# Mutating a minibinder against urease accessory protein UreD

The binder covered a patch of urease accessory protein UreD where several β-strands met a glycine-rich loop. The strands offered a mix of leucines, alanines and polar side chains, while the loop presented mostly backbone and small nonpolar groups. All structures and binding outcomes here were computed, and none was tested by experiment.

Target sequence: MTAAGVRATARIGARGDGRGGTSLPVLEGEGPLALRRTRASGSEARVMLVGAMSGPLGGDHFTVEATVAAGARLHVGSAAATIALPGQAKGEARYDVLLDVAAGGELRWLPEQLISAGGSELYVSTRIDLEPGARLVFREEQVLGRVGEEPGRLTSRLTLRIGGRAVLDQELACGPGAPGGWDGPAVLGGHRALGQLVVVRPEFEREPVRARLLGESAALTPLGGAAALVTALAPDALLLRRVLDEALSSLG

Starting binder, 66 residues: GAKELIKTIKDVIKKYSKIPNYFLQLKYMKQEEKLKKGKADEKELREVLESLLKFLGVDKSKVKIN

This is the structural model for those sequences.
Amino acid sequence: MTAAGVRATARIGARGDGRGGTSLPVLEGEGPLALRRTRASGSEARVMLVGAMSGPLGGDHFTVEATVAAGARLHVGSAAATIALPGQAKGEARYDVLLDVAAGGELRWLPEQLISAGGSELYVSTRIDLEPGARLVFREEQVLGRVGEEPGRLTSRLTLRIGGRAVLDQELACGPGAPGGWDGPAVLGGHRALGQLVVVRPEFEREPVRARLLGESAALTPLGGAAALVTALAPDALLLRRVLDEALSSLG
Amino acid sequence: GAKELIKTIKDVIKKYSKIPNYFLQLKYMKQEEKLKKGKADEKELREVLESLLKFLGVDKSKVKIN
Repeated sequence: MTAAGVRATARIGARGDGRGGTSLPVLEGEGPLALRRTRASGSEARVMLVGAMSGPLGGDHFTVEATVAAGARLHVGSAAATIALPGQAKGEARYDVLLDVAAGGELRWLPEQLISAGGSELYVSTRIDLEPGARLVFREEQVLGRVGEEPGRLTSRLTLRIGGRAVLDQELACGPGAPGGWDGPAVLGGHRALGQLVVVRPEFEREPVRARLLGESAALTPLGGAAALVTALAPDALLLRRVLDEALSSLG
Repeated sequence: GAKELIKTIKDVIKKYSKIPNYFLQLKYMKQEEKLKKGKADEKELREVLESLLKFLGVDKSKVKIN
């Protein structure tokens, strides 16, 4: 066991360009984390994460940072699903996402799903820091196992602060080696796709969302500040995406 | 009754979740909808509560069920 895991950091910095559009003074990929600016319309800049064909592998530590200044609008997607796989290096892989949005800035973070393949171990941490008056659409989709495959071990933490104030701090561990009961009726209950949508809009202070079910295994929850959370469980990635897309559409 | 079981589930989540977990709310919200229609299932709710206690690592002796 002589191989070491890959450590890589990708960075995106978006600013207003003085003409109602958005420039990307920081657009820095590293190793398996490539970044590509793609065509966009209107005032937004659009960036695609273009990862390695497979990975993160065991022992890898990937970090993606995005900073959106006042007056900027940034859309970040990805070219394909991310597949966590076992590797030669010992240890759990780590994927950190750090998102910062200034007042008057807007971030849409809409990557393709993460697949926790059998035999993999991954810890995902997403930290979102917003100034009051920032706008956010954040989507996270996680699929446990490839078709017909047992899940990998996946621990996922999501934190949101607005004006330095904690609004959301949530962690869930699934798969082999996770705390017992992770697939029981109170938790996943056999579902293999799970997702979250975090929407922050100043308009929610004036007209707060109401807590409600969004079908059989999804819900909308108002959070503190101008934030709303959608949580969803689904049998597969296709149904999960439909639920999250419909939920986002219903919010206007 | 089902109403009391739903409340117990909510209380357990609030008291014993080390870090909040909004995926756990989905199961009692579903049963709350069923309760409004007179269709809540007390057996199912007990199974959810037992599953929840196992997941959170809580001894069921610390939880009172009416």

The binder's second helix lay across the strands, near target Q170, L172, L213 and T231, and its third helix rested against the loop from target G180 to V187. Each variant was built on the current lead, initially the starting design, and compared with it.

## F23A

Binder F23, on the second helix, packed against target Q170, L172, L194, Q196, T231 and L233. In the F23A variant, the predicted interaction with the target was preserved. Alanine only grazed target A186 and T231, while binder K30 picked up target L213. The contacts did not explain why losing so well-packed a ring cost so little. The lead kept F23.

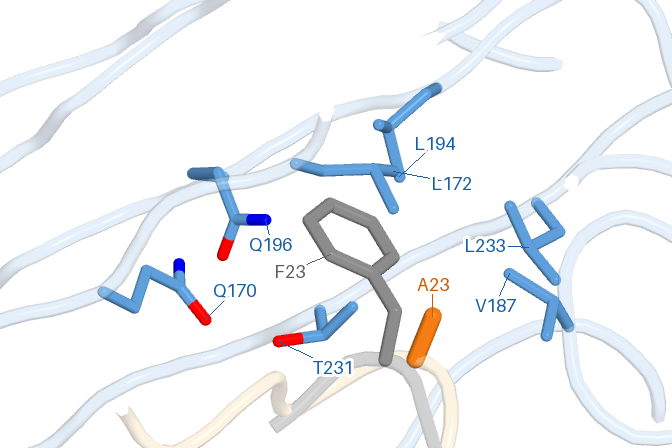
F23A near target Q170, L172, L194 and T231, with the old side chain gray, the new one orange and target residues blue. The close-ups each come from a single predicted structure, whose polar contacts are dashed; only those that persist from model to model count as bonds in the text.

## S51D

Binder S51, on the third helix, lay against target P185 and A186 and hydrogen-bonded to the A186 backbone. It was changed to aspartate, and what followed for predicted binding was impairment. D51 kept those contacts and added target G184, but binder K54 lost target G180 and G181. A negative charge was probably hard to accommodate against a loop with no positive side chain to pair with it. Serine stayed.

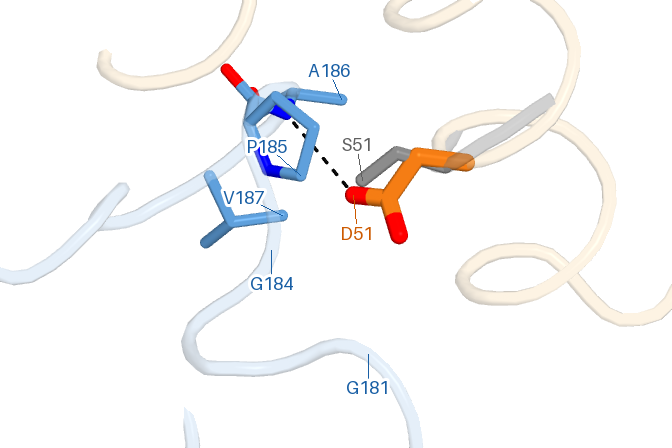
S51D beside target G184, P185 and A186.

## Y22S

Binder Y22, early in the second helix, spread over target L168, Q170, T221, L223 and L229, and its backbone hydrogen-bonded to Q170. Next to the current lead, the Y22S variant was predicted to bind better. Serine kept the backbone bond, packed against target T231 and formed hydrogen bonds with Q170, Q196 and T231. Elsewhere, binder M29 reached target A211 and S51 reached G184, although N21 lost its bond to the target E171 backbone.

A small hydroxyl group seemingly suited this polar cluster better than a large ring, and may have let the helix settle differently. Y22S became the current lead.

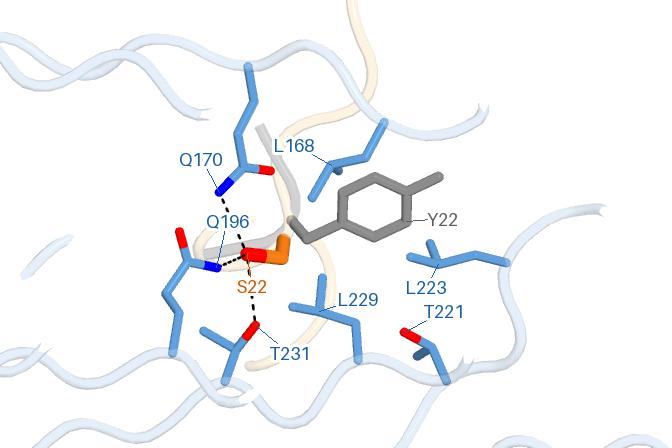
Y22S among target Q170, Q196, T221 and T231.

## F55E

Binder F55, on the third helix, packed against target L172, G181, W182 and V187, where strand and loop came together. For F55E, the model expected binding to fall sharply. Glutamate made no lasting contact with the target, and binder S51 came away from target G184 and P185. A carboxylate is costly to strip of water and was probably a poor match for this greasy site. The mutation was dropped.

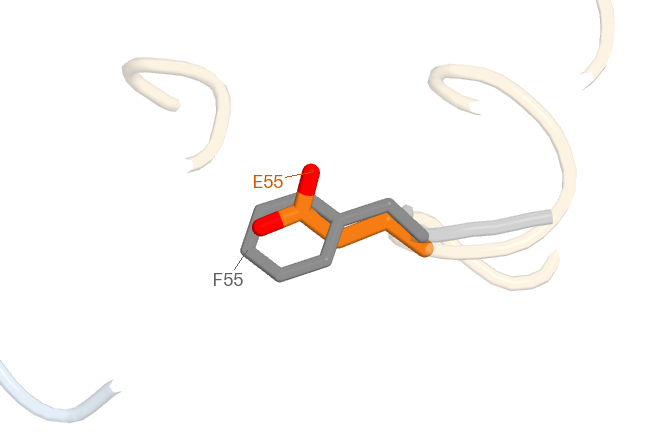
F55E, with the old binder overlaid on the new pose and no target residue near enough to draw.

## E47I

Binder E47, also on the third helix, only brushed target P185. The model of E47I appeared to leave binding unaffected. Isoleucine made the same glancing contact, and binder M29 gained target T221. The position probably sat too far out on the rim for a hydrophobic side chain to bury much surface, and the lead kept E47.

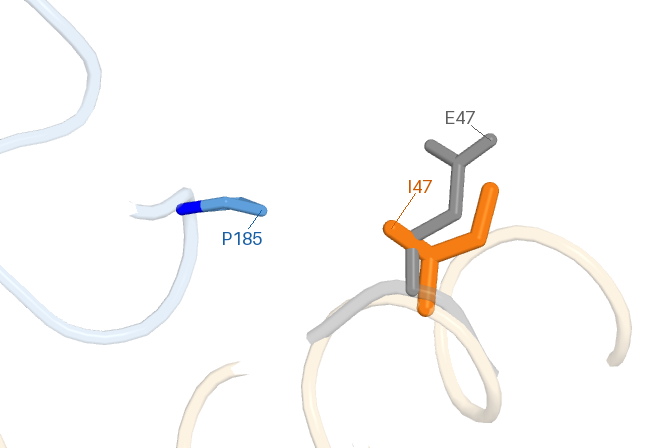
E47I next to target P185.

## S51N

In the current lead, binder S51 touched target G184, P185 and A186 and bonded to the A186 backbone. With S51N, the modelled interaction was maintained. Asparagine kept all of this and added a hydrogen bond to the target G181 backbone, with no net benefit. Since asparagine is about the size of aspartate, the result suggested that charge, more than bulk, had been the trouble with S51D. The lead was unchanged.

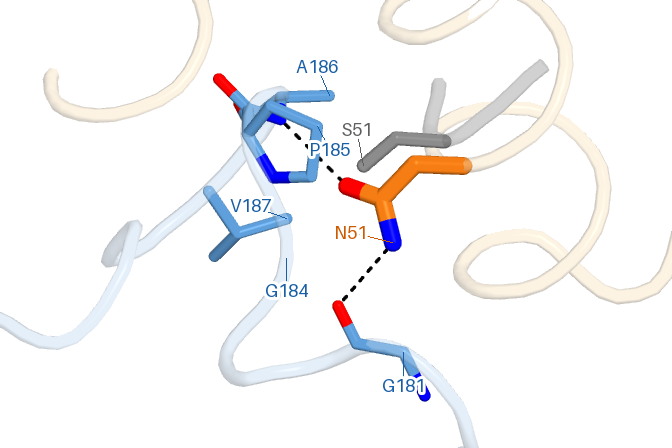
S51N alongside target G181, G184, P185 and A186.

## F55Q

Binder F55, which sat against target L172, G181, W182 and V187, was next changed to glutamine. The predicted consequence was a severe impairment of binding. Q55 still touched G181 and V187 and formed hydrogen bonds to the backbone of target G180 and W182, but no longer packed against L172 or W182.

With a neutral amide faring badly too, charge alone could not account for F55E. The site more likely needed a large nonpolar surface, which hydrogen bonds could not replace. F55 was retained.

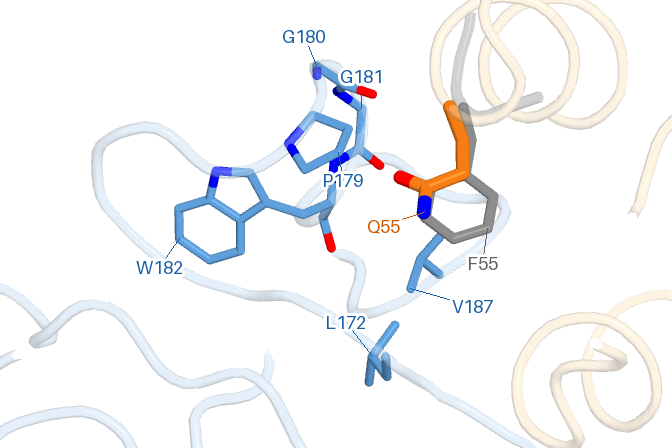
F55Q near target L172, G180, G181, W182 and V187.

## N21D

Binder N21, in the loop before the second helix, by now only skimmed target Q170, E171 and L172. Compared with the current lead, the N21D variant was predicted to bind about equally well. Aspartate was just as loosely engaged, and probably stayed wet enough to tolerate the nearby acidic E171. It was not carried forward.

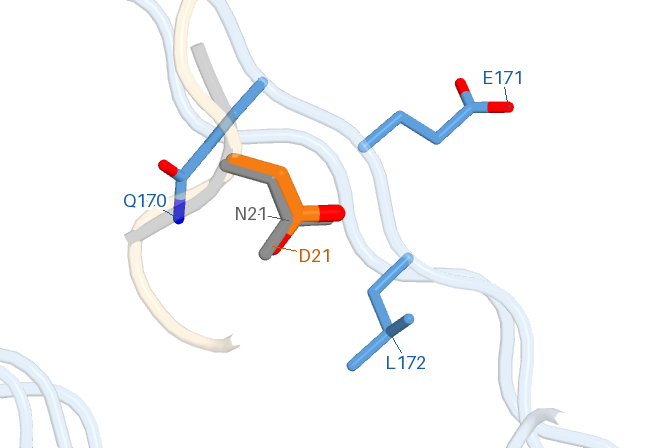
N21D beside target Q170, E171 and L172.

## K27Y

Binder K27, on the second helix, leaned on target A186. For K27Y, predicted binding fell steeply. Tyrosine packed against both P185 and A186, but binder S51 lost its contacts with target G184 and P185 and its hydrogen bond to A186. The rigid ring may have wedged the loop away from the third helix, where a flexible lysine could bend aside. The lead kept K27.

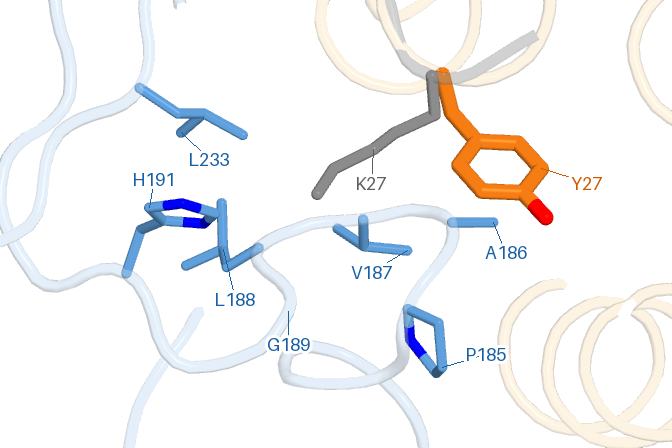
K27Y at target P185, A186 and V187.

## I19Q

Binder I19, in the loop before the second helix, packed against target D169 and Q170. Modelled as I19Q, the binder appeared to bind the target more strongly. Glutamine itself only brushed D169, Q170 and E171, while binder F23 gained target L188 and L26 gained S217.

A polar side chain plausibly suited this acidic, polar stretch better than isoleucine, though the contacts explained the gain only in part. The current lead now carried Y22S+I19Q.

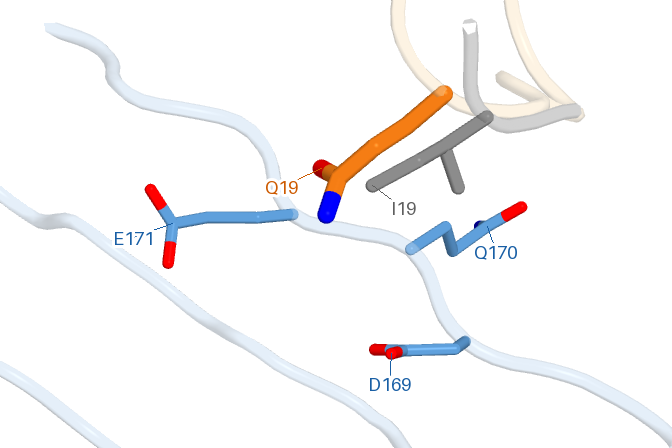
I19Q near target D169, Q170 and E171.

## S51D revisited

In the new lead, binder S51 still lay against target G184, P185 and A186, bonded to the A186 backbone. In this S51D variant, the predicted interaction was greatly weakened. Aspartate again kept the local contacts, but on the second helix F23 lost target L188, L24 lost A186 and M29 lost L213. An unpaired charge against the loop remained the likeliest cause, and serine stayed.

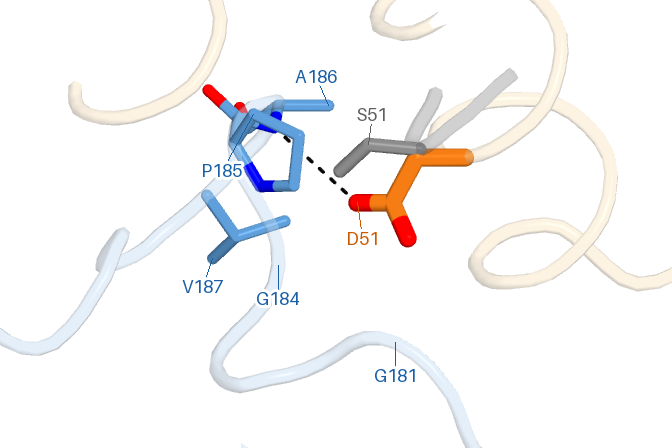
S51D with the target loop residues G181 and G184 to V187.

## A2P

Binder A2, at the start of the first helix, had no stable contact with the target. Changing it to proline had no net effect on predicted binding. P2 stayed clear of the target too, and proline is generally tolerated in a helix's first turn. The mutation was not kept.

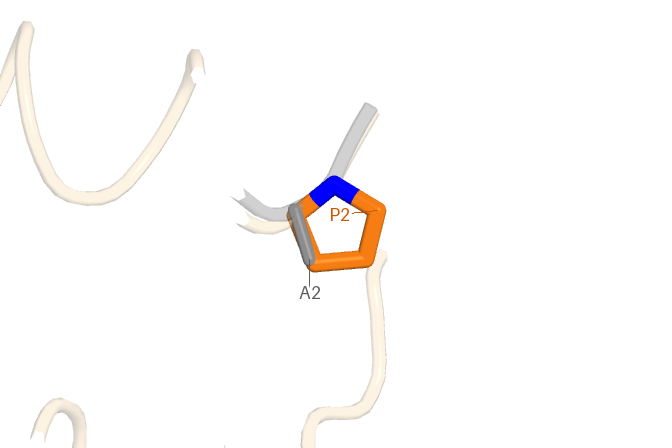
A2P, with no target residue close enough to show.

## K54E

Binder K54, on the third helix, rested against target G180 and G181. Set against the current lead, the K54E variant was expected to bind just as well. Glutamate touched the same glycines. The contact probably came from the aliphatic stem common to both side chains, with the charged tip left in water. The lead kept K54.

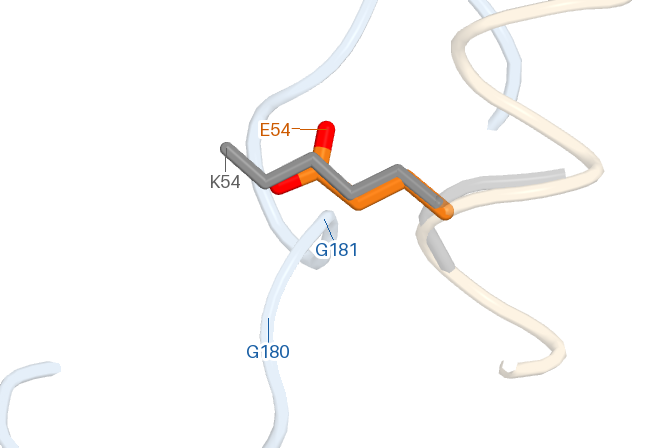
K54E against target G180 and G181.

## I6V

Binder I6, in the first helix, made no sustained contact with the target. For I6V, the model expected binding to hold. Valine likewise stayed off the interface, and removing a methylene there apparently disturbed little. I6 remained.

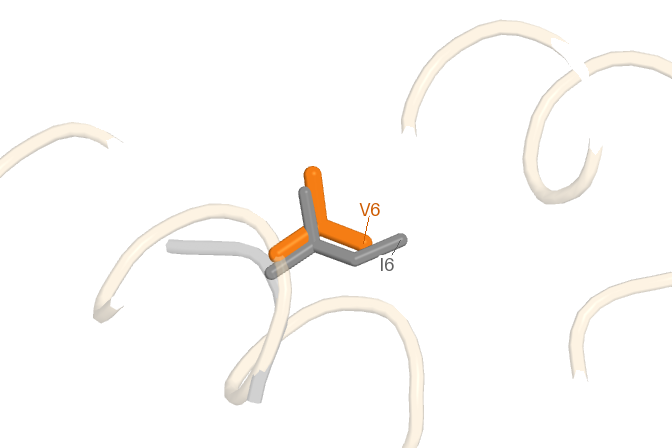
I6V, with no target residue within drawing range.

## K27Y revisited

Binder K27 still touched target A186 in the Y22S+I19Q lead. Modelled on this background, K27Y appeared to impair binding severely. Tyrosine again reached target P185, and binder S51 again lost G184 and P185. Binder K30 also lost its hydrogen bond to the target E216 backbone. The repeated pattern supported the idea that the ring competed with S51 for the loop, and lysine was kept.

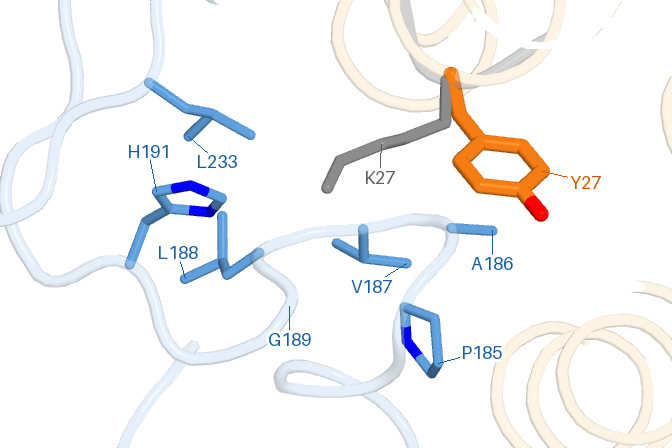
K27Y beside the target loop from P185 to G189.

## L52F

Binder L52, on the third helix, made only glancing contact with target A186. In the L52F variant, the predicted interaction was weakened. Phenylalanine packed against A186, but binder V48 lost its own contact with that residue, and a regained bond from binder N21 to the target E171 backbone did not compensate. The ring probably crowded a spot that was already filled, so L52 stayed.

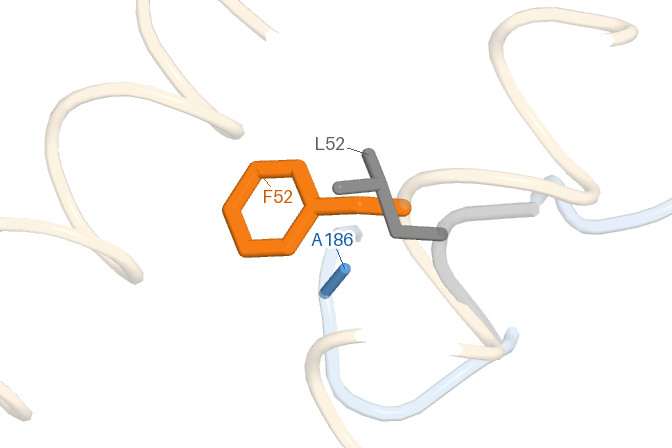
L52F next to target A186.

## The final design

The best design was Y22S+I19Q. It was predicted to bind far better than the start, and its interface was modelled with confidence.

Final sequence: GAKELIKTIKDVIKKYSKQPNSFLQLKYMKQEEKLKKGKADEKELREVLESLLKFLGVDKSKVKIN

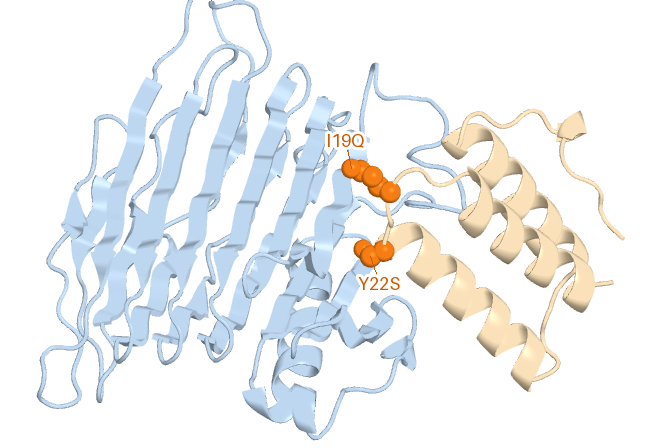
The final complex, with UreD pale blue, the binder pale orange and the side chains changed by Y22S+I19Q as orange spheres.

## What this surface wants from a binder

Over the strands, the predictions favored a small hydrogen-bonding side chain at binder position 22, facing target Q170, Q196 and T231, and polar glutamine over isoleucine at position 19. Binder F23, L26 and M29 supplied nonpolar packing along the second helix, although F23 was dispensable in the starting design and the other two were never mutated.

At the loop, the predictions favored a large hydrophobic residue at binder position 55, against target L172, W182 and V187, and a neutral hydrogen-bonding one, serine or asparagine, at position 51. They argued against polar replacements at 55, a negative charge at 51, and aromatic rings at 27 or 52 beside target A186. Binder positions 2, 6, 21, 47 and 54 tolerated the substitutions tried, with no predicted gain.